# A nanobody against an AsnC family transcriptional regulator

The nanobody covers a patch of this bacterial AsnC family transcriptional regulator where a helix leads through a short loop into a strand. The helix offers hydrophobic and charged side chains, while the loop and strand offer backbone groups for hydrogen bonding. Every structure and binding outcome here comes from computation, not experiment.

Target sequence: MKKTHLKILSILQTDGKASYAEIGKKVGLSTSSVQKAIKEMERENVVKGYKADINLEKLGFDLIALFLIKANGPHIRRIVKSLKKDRSLEFVYEITGEYDIATMGKFRNRKTMNKKIKELLNDRNIESTNTSIVLSIEKEERNLDFLKEQ

Starting nanobody: QVQLVESGGGLVQAGGSLRLACIASGRTSSLYAMAWFRQAPGKEREFVAAIILSDGTTYYGESVKGRFTISRDNAKNTVYLQMNRLKPEDTAVYFCAALAVQGLSPRDEENYAFWGQGTQVTVSS

In silico complex, binder last:
């Protein structure tokens, strides 16, 4: 990966609305060179898309539960398939250790959270769960430093 | 498939005793606490007692403290409510409930995802 491409990506990671001209001033490239680089990275699926970074707490989604799920035997694929479709879940990770899946839901109230808990514990493919409430979000951002030397 | 089944309700004279049992089935290892709530006709549901399943810590409503004792038998997935010195005002439907979220207050009925169908306790004078 070219260093100039990484610099462009670093800007886009924190300012997705930056114009090609603005990026060019910061990285020392013409507007057309920035456009060419970004279009190439989009074609290669390095840039997967552009989305607003929405403050879900302001929309009332401030009840947050972290779920650890242990699958019954060979049923992990079925559970993952179902969880991937659930729009209340921020991520679905298959993990090592005692539990097989980690996921996190954001809810507006305890009724909808309890409905999800009931769904999980009534699912025949799930052996057990461990559910924790997130007391506060201290950091939740996608701002990885991929320009770090070495 | 978490299911809660209450038993032990009935008719008793004031001053008497009853022992309620709640048997949990299904994914019981995922449960954090179990509790009893009660509802008299025309009244709001009231917290009675709760127990944290991992360490046995107990909680009681003010109106039953000193008269009722909650206990558990984790091997049988059963929680008991020993009710002594019963009064006519203890007449209610008693519901078993289960809480599946680590560390949430066991007194708050909104935290409980699973509920039994209830058992009637009637205390006559």
């Amino acid at each position: 990966m070219k260093k100039t491409h990484l610099k462009i990506l670093s800007i886009l990671q924190t300012d997705g609305k930056a114009s090609y001209a603005e990026i060019g001033k910061k990285v020392g490239l013409s507007t057309s060179s920035v456009q060419k680089a970004i279009k190439e990275m989009e074609r290669e699926n390095v840039v997967k898309g552009y989305k607003a970074d929405i403050n879900l707490e302001k929309l009332g989604f401030d009840l947050i539960a972290l779920f650890l799920i242990k699958a019954n035997g060979p049923h992990i694929r079925r559970i993952v398939k179902s969880l991937k479709k659930d729009r209340s879940l921020e991520f679905v990770y298959e993990i090592t250790g005692e539990y097989d899946i980690a996921t996190m839901g954001k809810f507006r109230n305890r009724k909808t959270m309890n409905k999800k808990i009931k769904e999980l514990l009534n699912d025949r493919n799930i052996e057990s769960t461990n559910t924790s409430i997130v007391l506060s979000i201290e950091k939740e951002e996608r701002n990885l430093d991929f320009l770090k030397e070495q | 498939q978490v299911q809660l089944v209450e038993s032990g309700g009935g008719l008793v004279q004031a001053g008497g005793s009853l022992r309620l049992a709640c048997i949990a089935s299904g994914r019981t290892s995922s449960l954090y606490a179990m509790a009893w709530f009660r509802q008299a006709p025309g009244k709001e549901r009231e917290f009675v007692a709760a127990i944290i399943l991992s360490d046995g810590t107990t909680y009681y409503g003010e109106s039953v403290k000193g008269r009722f004792t909650i206990s558990r038998d984790n091997a049988k997935n059963t929680v008991y409510l020993q009710m002594n010195r019963l009064k006519p005002e203890d007449t209610a439907v008693y519901f078993c409930a289960a809480l599946a979220v680590q560390g949430l207050s066991p007194r708050d009925e909104e935290n409980y995802a699973f509920w039994g169908q209830g058992t009637q306790v009637t205390v006559s004078s």

The target's helical surface runs from Arg110 to Asn122, and its strand from Glu127 to Ile133. The binder's CDR1 loop sits by target Leu121 and Thr129, while CDR3 spans the helix and the far end of the strand. Each round edits the parent sequence, meaning the best design so far.

## CDR3 beside target Arg110

Round 1 makes the edit D108Y, and predicted affinity decreases. Binder Asp108 forms a salt bridge with target Arg110, whereas tyrosine finds no lasting partner. Losing the charge pair probably explains the drop, and the edit is discarded.

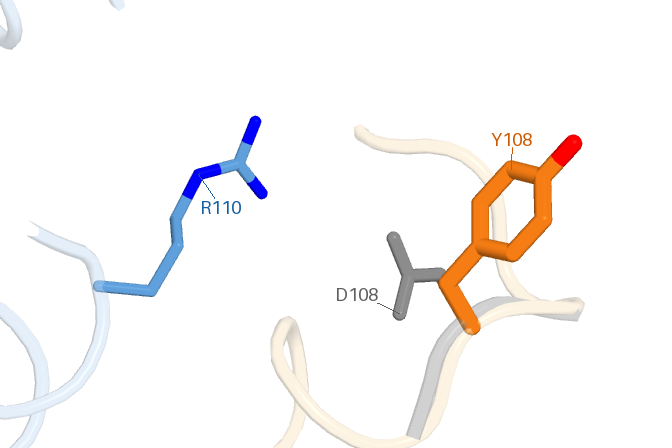
D108Y beside target Arg110, with the old side chain gray, the new one orange and target residues blue. Only one of the repeated predictions is pictured each time, with dashes for its possible hydrogen bonds; the text counts only contacts that most of the models share.

In round 2, N111Y leaves predicted binding about the same. Binder Asn111 hydrogen-bonds to target Arg110 and rests against it; tyrosine gives up that bond but touches both Arg110 and Met113. Elsewhere, binder Gln102 gains contact with target Asn130, and binder Gln1 loses a backbone hydrogen bond to target Leu121. These changes may cancel out, and the parent sequence stays.

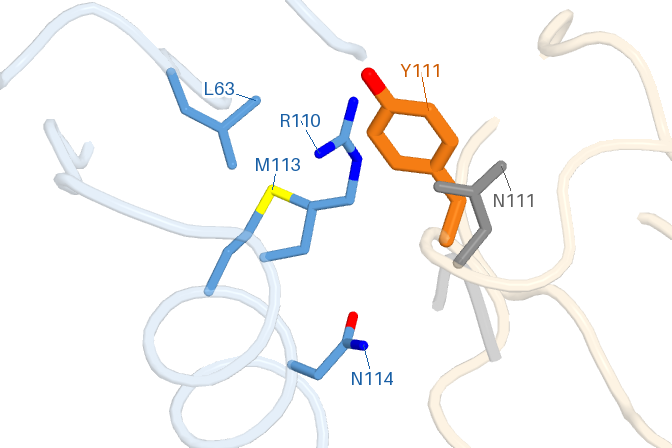
N111Y with target Leu63, Arg110, Met113 and Asn114.

## Between the helix and the strand

Round 3 tries S30Y in CDR1, and predicted binding is far weaker. Binder Ser30 lies against target Leu121 and Thr129 and hydrogen-bonds to the Thr129 backbone. The variant cannot be placed reliably on the target, so its contacts are unknown, but a large ring plausibly cannot reproduce serine's close fit.

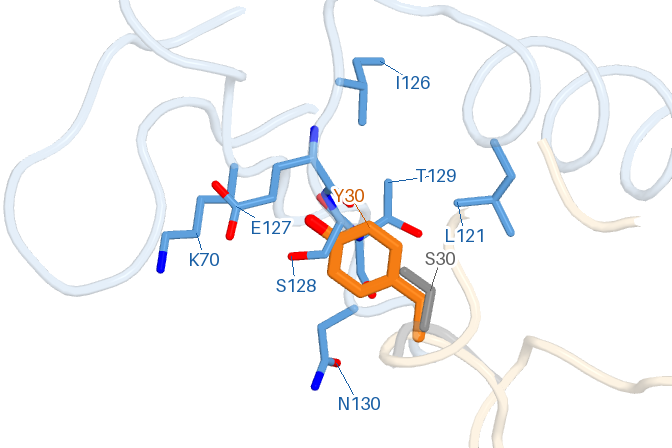
S30Y laid onto the parent's pose, near target Leu121, Ser128 and Thr129.

Round 4 combines R27M/A100H, with little change in predicted affinity. In CDR1, Arg27 touches target Leu121 and hydrogen-bonds to the backbone of Asp123, Arg124 and Ile126. Methionine keeps the Leu121 contact but trades those bonds for packing along Ile126, Glu127 and Ser128.

In CDR3, Ala100 only grazes target Ile117, Leu121 and Thr131, while histidine presses against these and Thr129 and hydrogen-bonds to Thr131. Binder Asp108 also loses its salt bridge. New packing may offset lost polar contacts, and neither edit is kept.

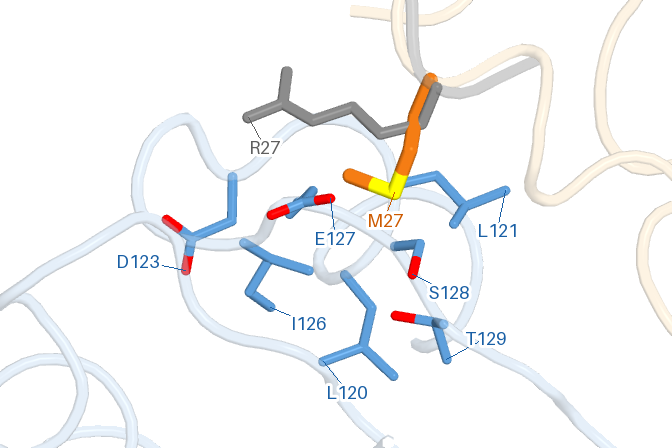
R27M among target Leu121, Asp123, Ile126, Glu127 and Ser128.

With A113Y in round 5, predicted affinity decreases sharply. Ala113 of CDR3 sits against target Asn114, and the tyrosine variant has no dependable binding arrangement. There may be room for little more than a methyl group against the helix here.

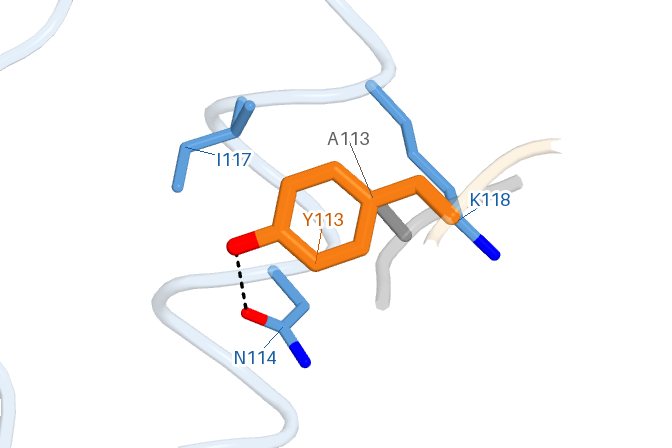
A113Y beside target Asn114, Ile117 and Lys118.

Round 6 pairs S30L/Y112S, and predicted binding is much weaker. Leucine lacks the hydroxyl with which binder Ser30 bonds to target Thr129, while serine removes a CDR3 ring that only brushes target Asn114. The variant's position on the target is uncertain, and the loss cannot be assigned to either edit.

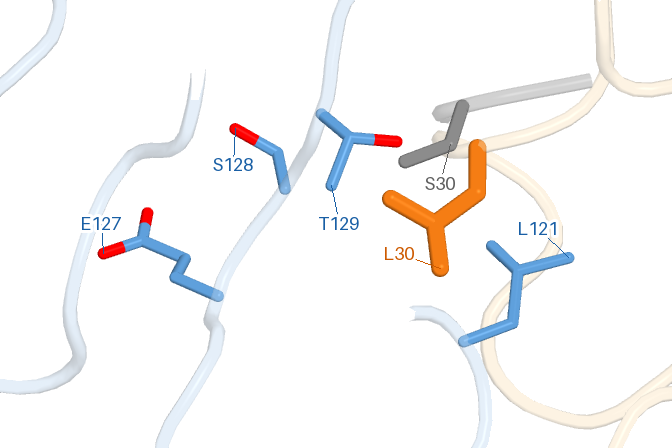
S30L with target Leu121, Glu127, Ser128 and Thr129.

Round 7 makes S30G alone, and predicted affinity decreases greatly. Again no reliable placement emerges. Glycine adds no bulk, so crowding cannot be the whole explanation at binder position 30. Tyrosine, leucine and glycine all remove serine's short hydroxyl side chain, which suggests that its bond to the target backbone matters. The starting nanobody remains the parent sequence.

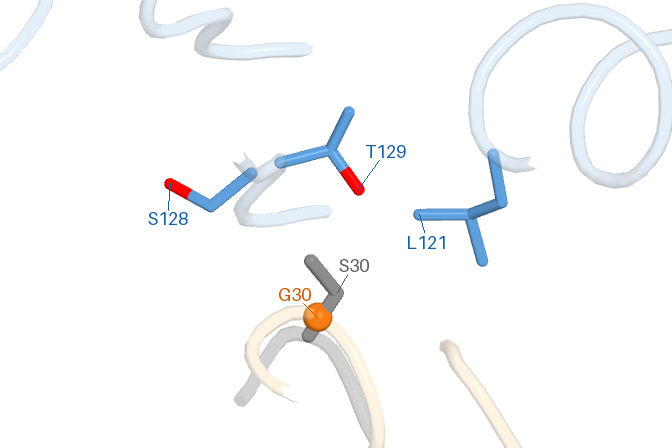
S30G near target Leu121, Ser128 and Thr129.

## The helix and its adjoining loop

Round 8 introduces R27N/N111D, and predicted affinity increases. Binder Asn27 still touches target Leu121 and replaces arginine's backbone hydrogen bonds with one to Glu127. Binder Asp111 turns a hydrogen bond with target Arg110 into a salt bridge, while binder Asp108 loses its own bridge. Binder Gln102 also gains contact with target Asn130.

A compact amide suits exposed backbone, and a carboxylate suits arginine, but their separate contributions are unknown. Both edits enter the parent sequence.

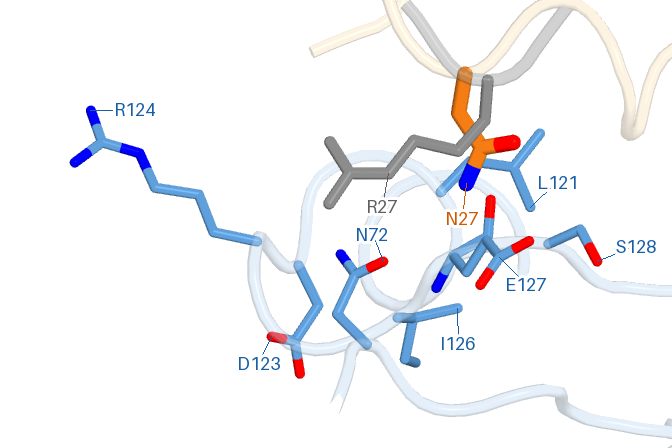
R27N beside target Leu121, Asp123, Arg124, Ile126 and Glu127.

L31F follows in round 9, and predicted binding is stronger. Leu31 in CDR1 scarcely reaches target Leu121, whereas phenylalanine settles against it. The larger ring probably covers more of this hydrophobic side chain. The edit is carried forward.

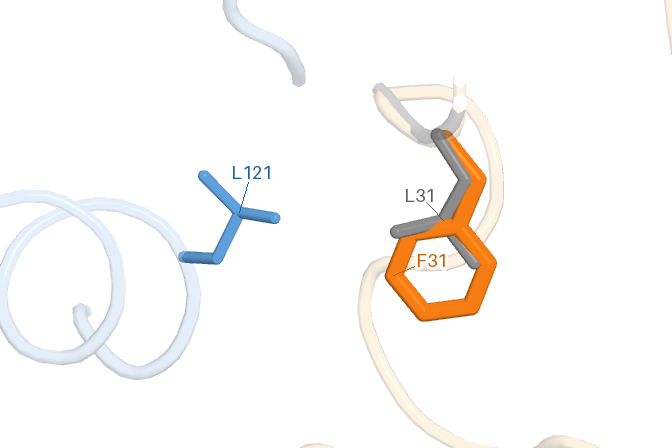
L31F next to target Leu121.

Round 10 tests F114I, and predicted affinity is essentially unchanged. Phe114 in CDR3 covers target Ile117, Lys118 and Leu121; isoleucine keeps Lys118 and Leu121. In CDR1, Ser30 and Phe31 lose contact with target Leu121, and Asn27 loses a bond it makes in this parent to the target's Ile126 backbone. Binder Ser30 gains a hydrogen bond to target Thr129, which may compensate. Another hydrophobic residue seems tolerable here, but the parent sequence keeps phenylalanine.

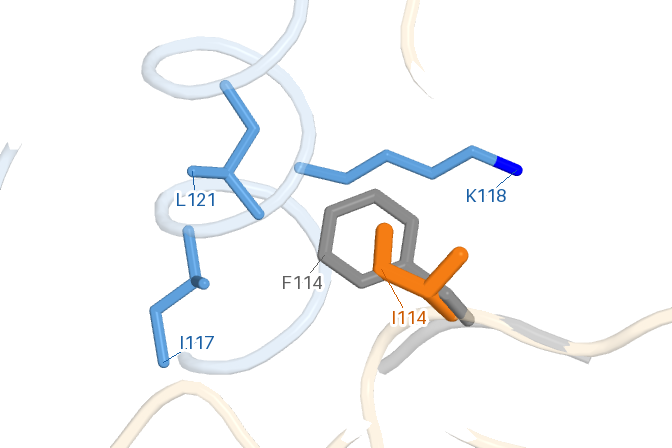
F114I with target Ile117, Lys118 and Leu121.

In round 11, N27F makes predicted binding far weaker. Binder Asn27 hydrogen-bonds to the backbone of target Ile126 and Glu127. Phenylalanine touches those residues along with Leu121, Asn122 and Asp123, but cannot form the bonds, and binder Phe31 loses its contact with Leu121. Methionine also lacks these bonds yet is tolerated alongside A100H, so the rigid ring's bulk may add to the cost.

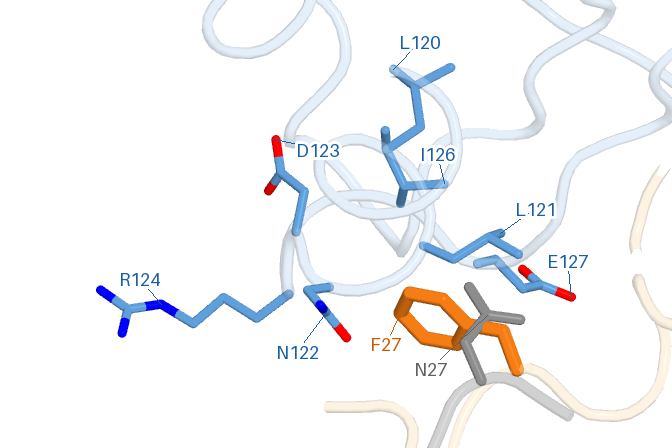
N27F among target Leu121, Asn122, Asp123, Ile126 and Glu127.

Round 12 brings Y112Q/F114Y and a large decrease in predicted affinity. Binder Gln112, like the tyrosine it replaces, only skims target Asn114. Binder Tyr114 retains target Lys118 and Leu121 but loses Ile117. Elsewhere in the binder, Ser30 and Ala113 gain hydrogen bonds, while Val2, Phe31 and Glu110 lose contacts. Since F114I gives up Ile117 without evident cost, that loss alone is an unlikely explanation, and the two edits cannot be separated.

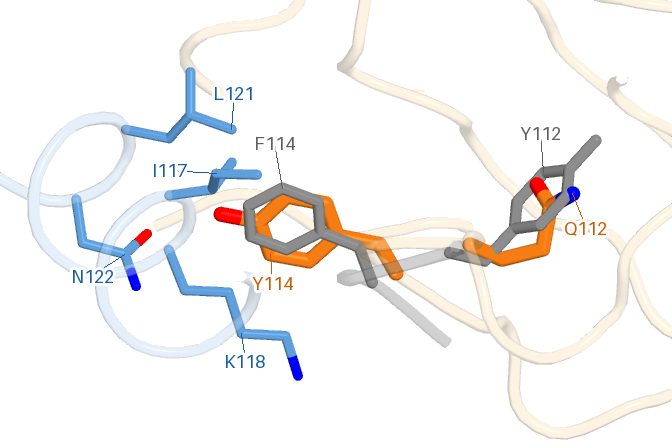
Y112Q/F114Y with target Ile117, Lys118, Leu121 and Asn122.

Round 13 makes the single edit Y112R, and predicted binding is much weaker. Both side chains make only glancing contact with target Asn114, although binder Phe114 slips off target Ile117. The contacts do not explain so large an effect. Tyr112 might support the shape of CDR3, which would fit the serine and glutamine variants too. The parent sequence is unchanged.

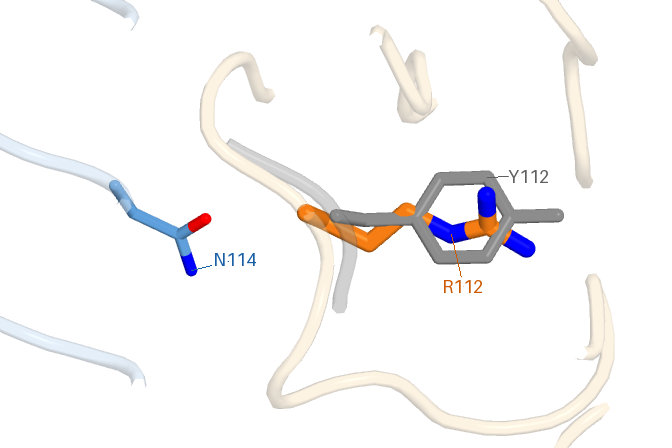
Y112R near target Asn114.

## The strand and the rim of the interface

With S30R/V101P in round 14, predicted affinity decreases steeply. Binder Arg30 forms a salt bridge with target Glu98 and a hydrogen bond to Tyr99, but gives up serine's contact with Leu121 and its bond to the Thr129 backbone. In CDR3, Val101 lies along target Thr131, Ser132 and Ile133; proline exchanges Ser132 for Ile117. Binder Phe31 and Gln102 also lose packing.

The result fits a need for serine at position 30, although proline could equally be distorting CDR3. Neither edit is kept.

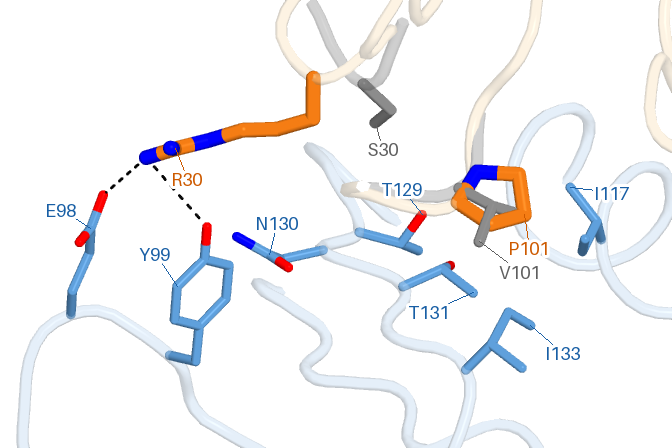
S30R/V101P with target Glu98, Tyr99, Ile117, Thr129, Thr131 and Ile133.

Round 15 tries D108G, and predicted binding holds about level. In this parent, neither aspartate nor glycine at this CDR3 position engages the target consistently. Binder Val101 and Glu110 lose some packing without apparent cost. The contrast with round 1 may arise because binder Asp111 now pairs with target Arg110, though the replacement residue also differs. Asp108 stays.

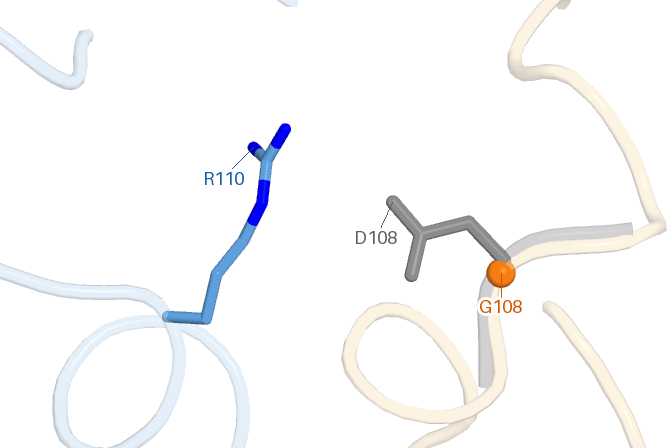
D108G near target Arg110.

In round 16, L104P decreases predicted affinity. Leu104 in CDR3 rests against target Ile133, whereas proline makes no stable contact, and binder Val101 loses its packing against target Thr131 and Ser132. Proline probably both removes a hydrophobic contact and shifts the loop along the strand, and the edit is dropped.

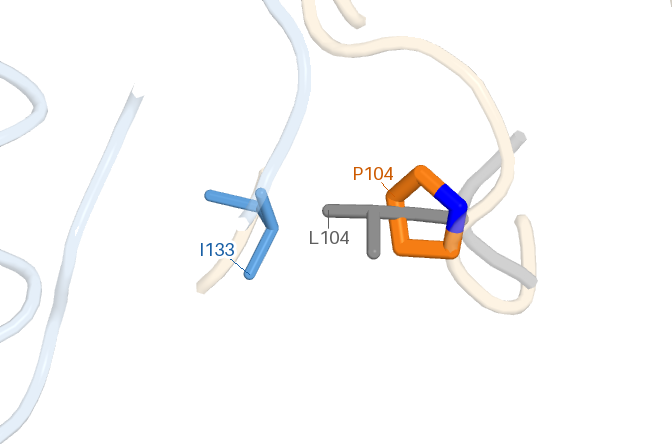
L104P beside target Ile133.

## The interface as a whole

The best design carries R27N/L31F/N111D. Its predicted binding is far stronger than that of the starting nanobody, and its interface is modelled with confidence.

Final sequence: QVQLVESGGGLVQAGGSLRLACIASGNTSSFYAMAWFRQAPGKEREFVAAIILSDGTTYYGESVKGRFTISRDNAKNTVYLQMNRLKPEDTAVYFCAALAVQGLSPRDEEDYAFWGQGTQVTVSS

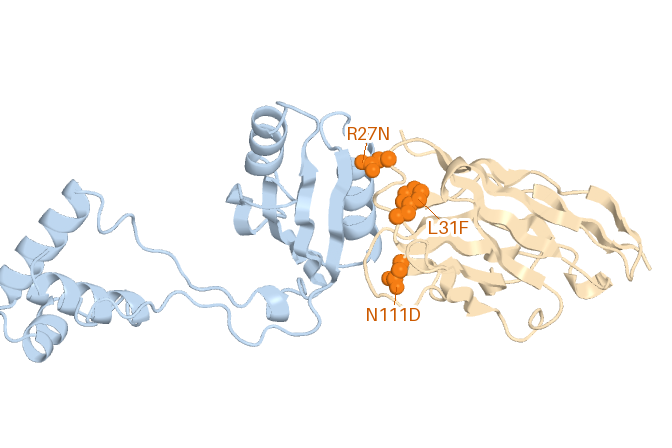
The final complex, with the target pale blue, the binder pale orange and the side chains changed by R27N/L31F/N111D as orange spheres.

On the helix, the predictions favor hydrophobic cover for target Leu121, supplied by binder Val2, Phe31 and Phe114, with isoleucine tolerated at 114. They also favor an acidic partner for target Arg110, here binder Glu110 and Asp111. Along the loop and strand, they favor short polar side chains that bond to the backbone, as binder Ser30 and Asn27 do, although the gain with Asn27 cannot be separated from that with Asp111. Farther along, binder Gln102 pairs with the backbone of target Thr131, while the aliphatic Val101 and Leu104 cover target Ile133.

The binder edits that the predictions disfavor are replacing Ser30, putting an aromatic ring at 27 or 113, and placing proline at 104. They also favor keeping Tyr112, despite how little of the target it touches.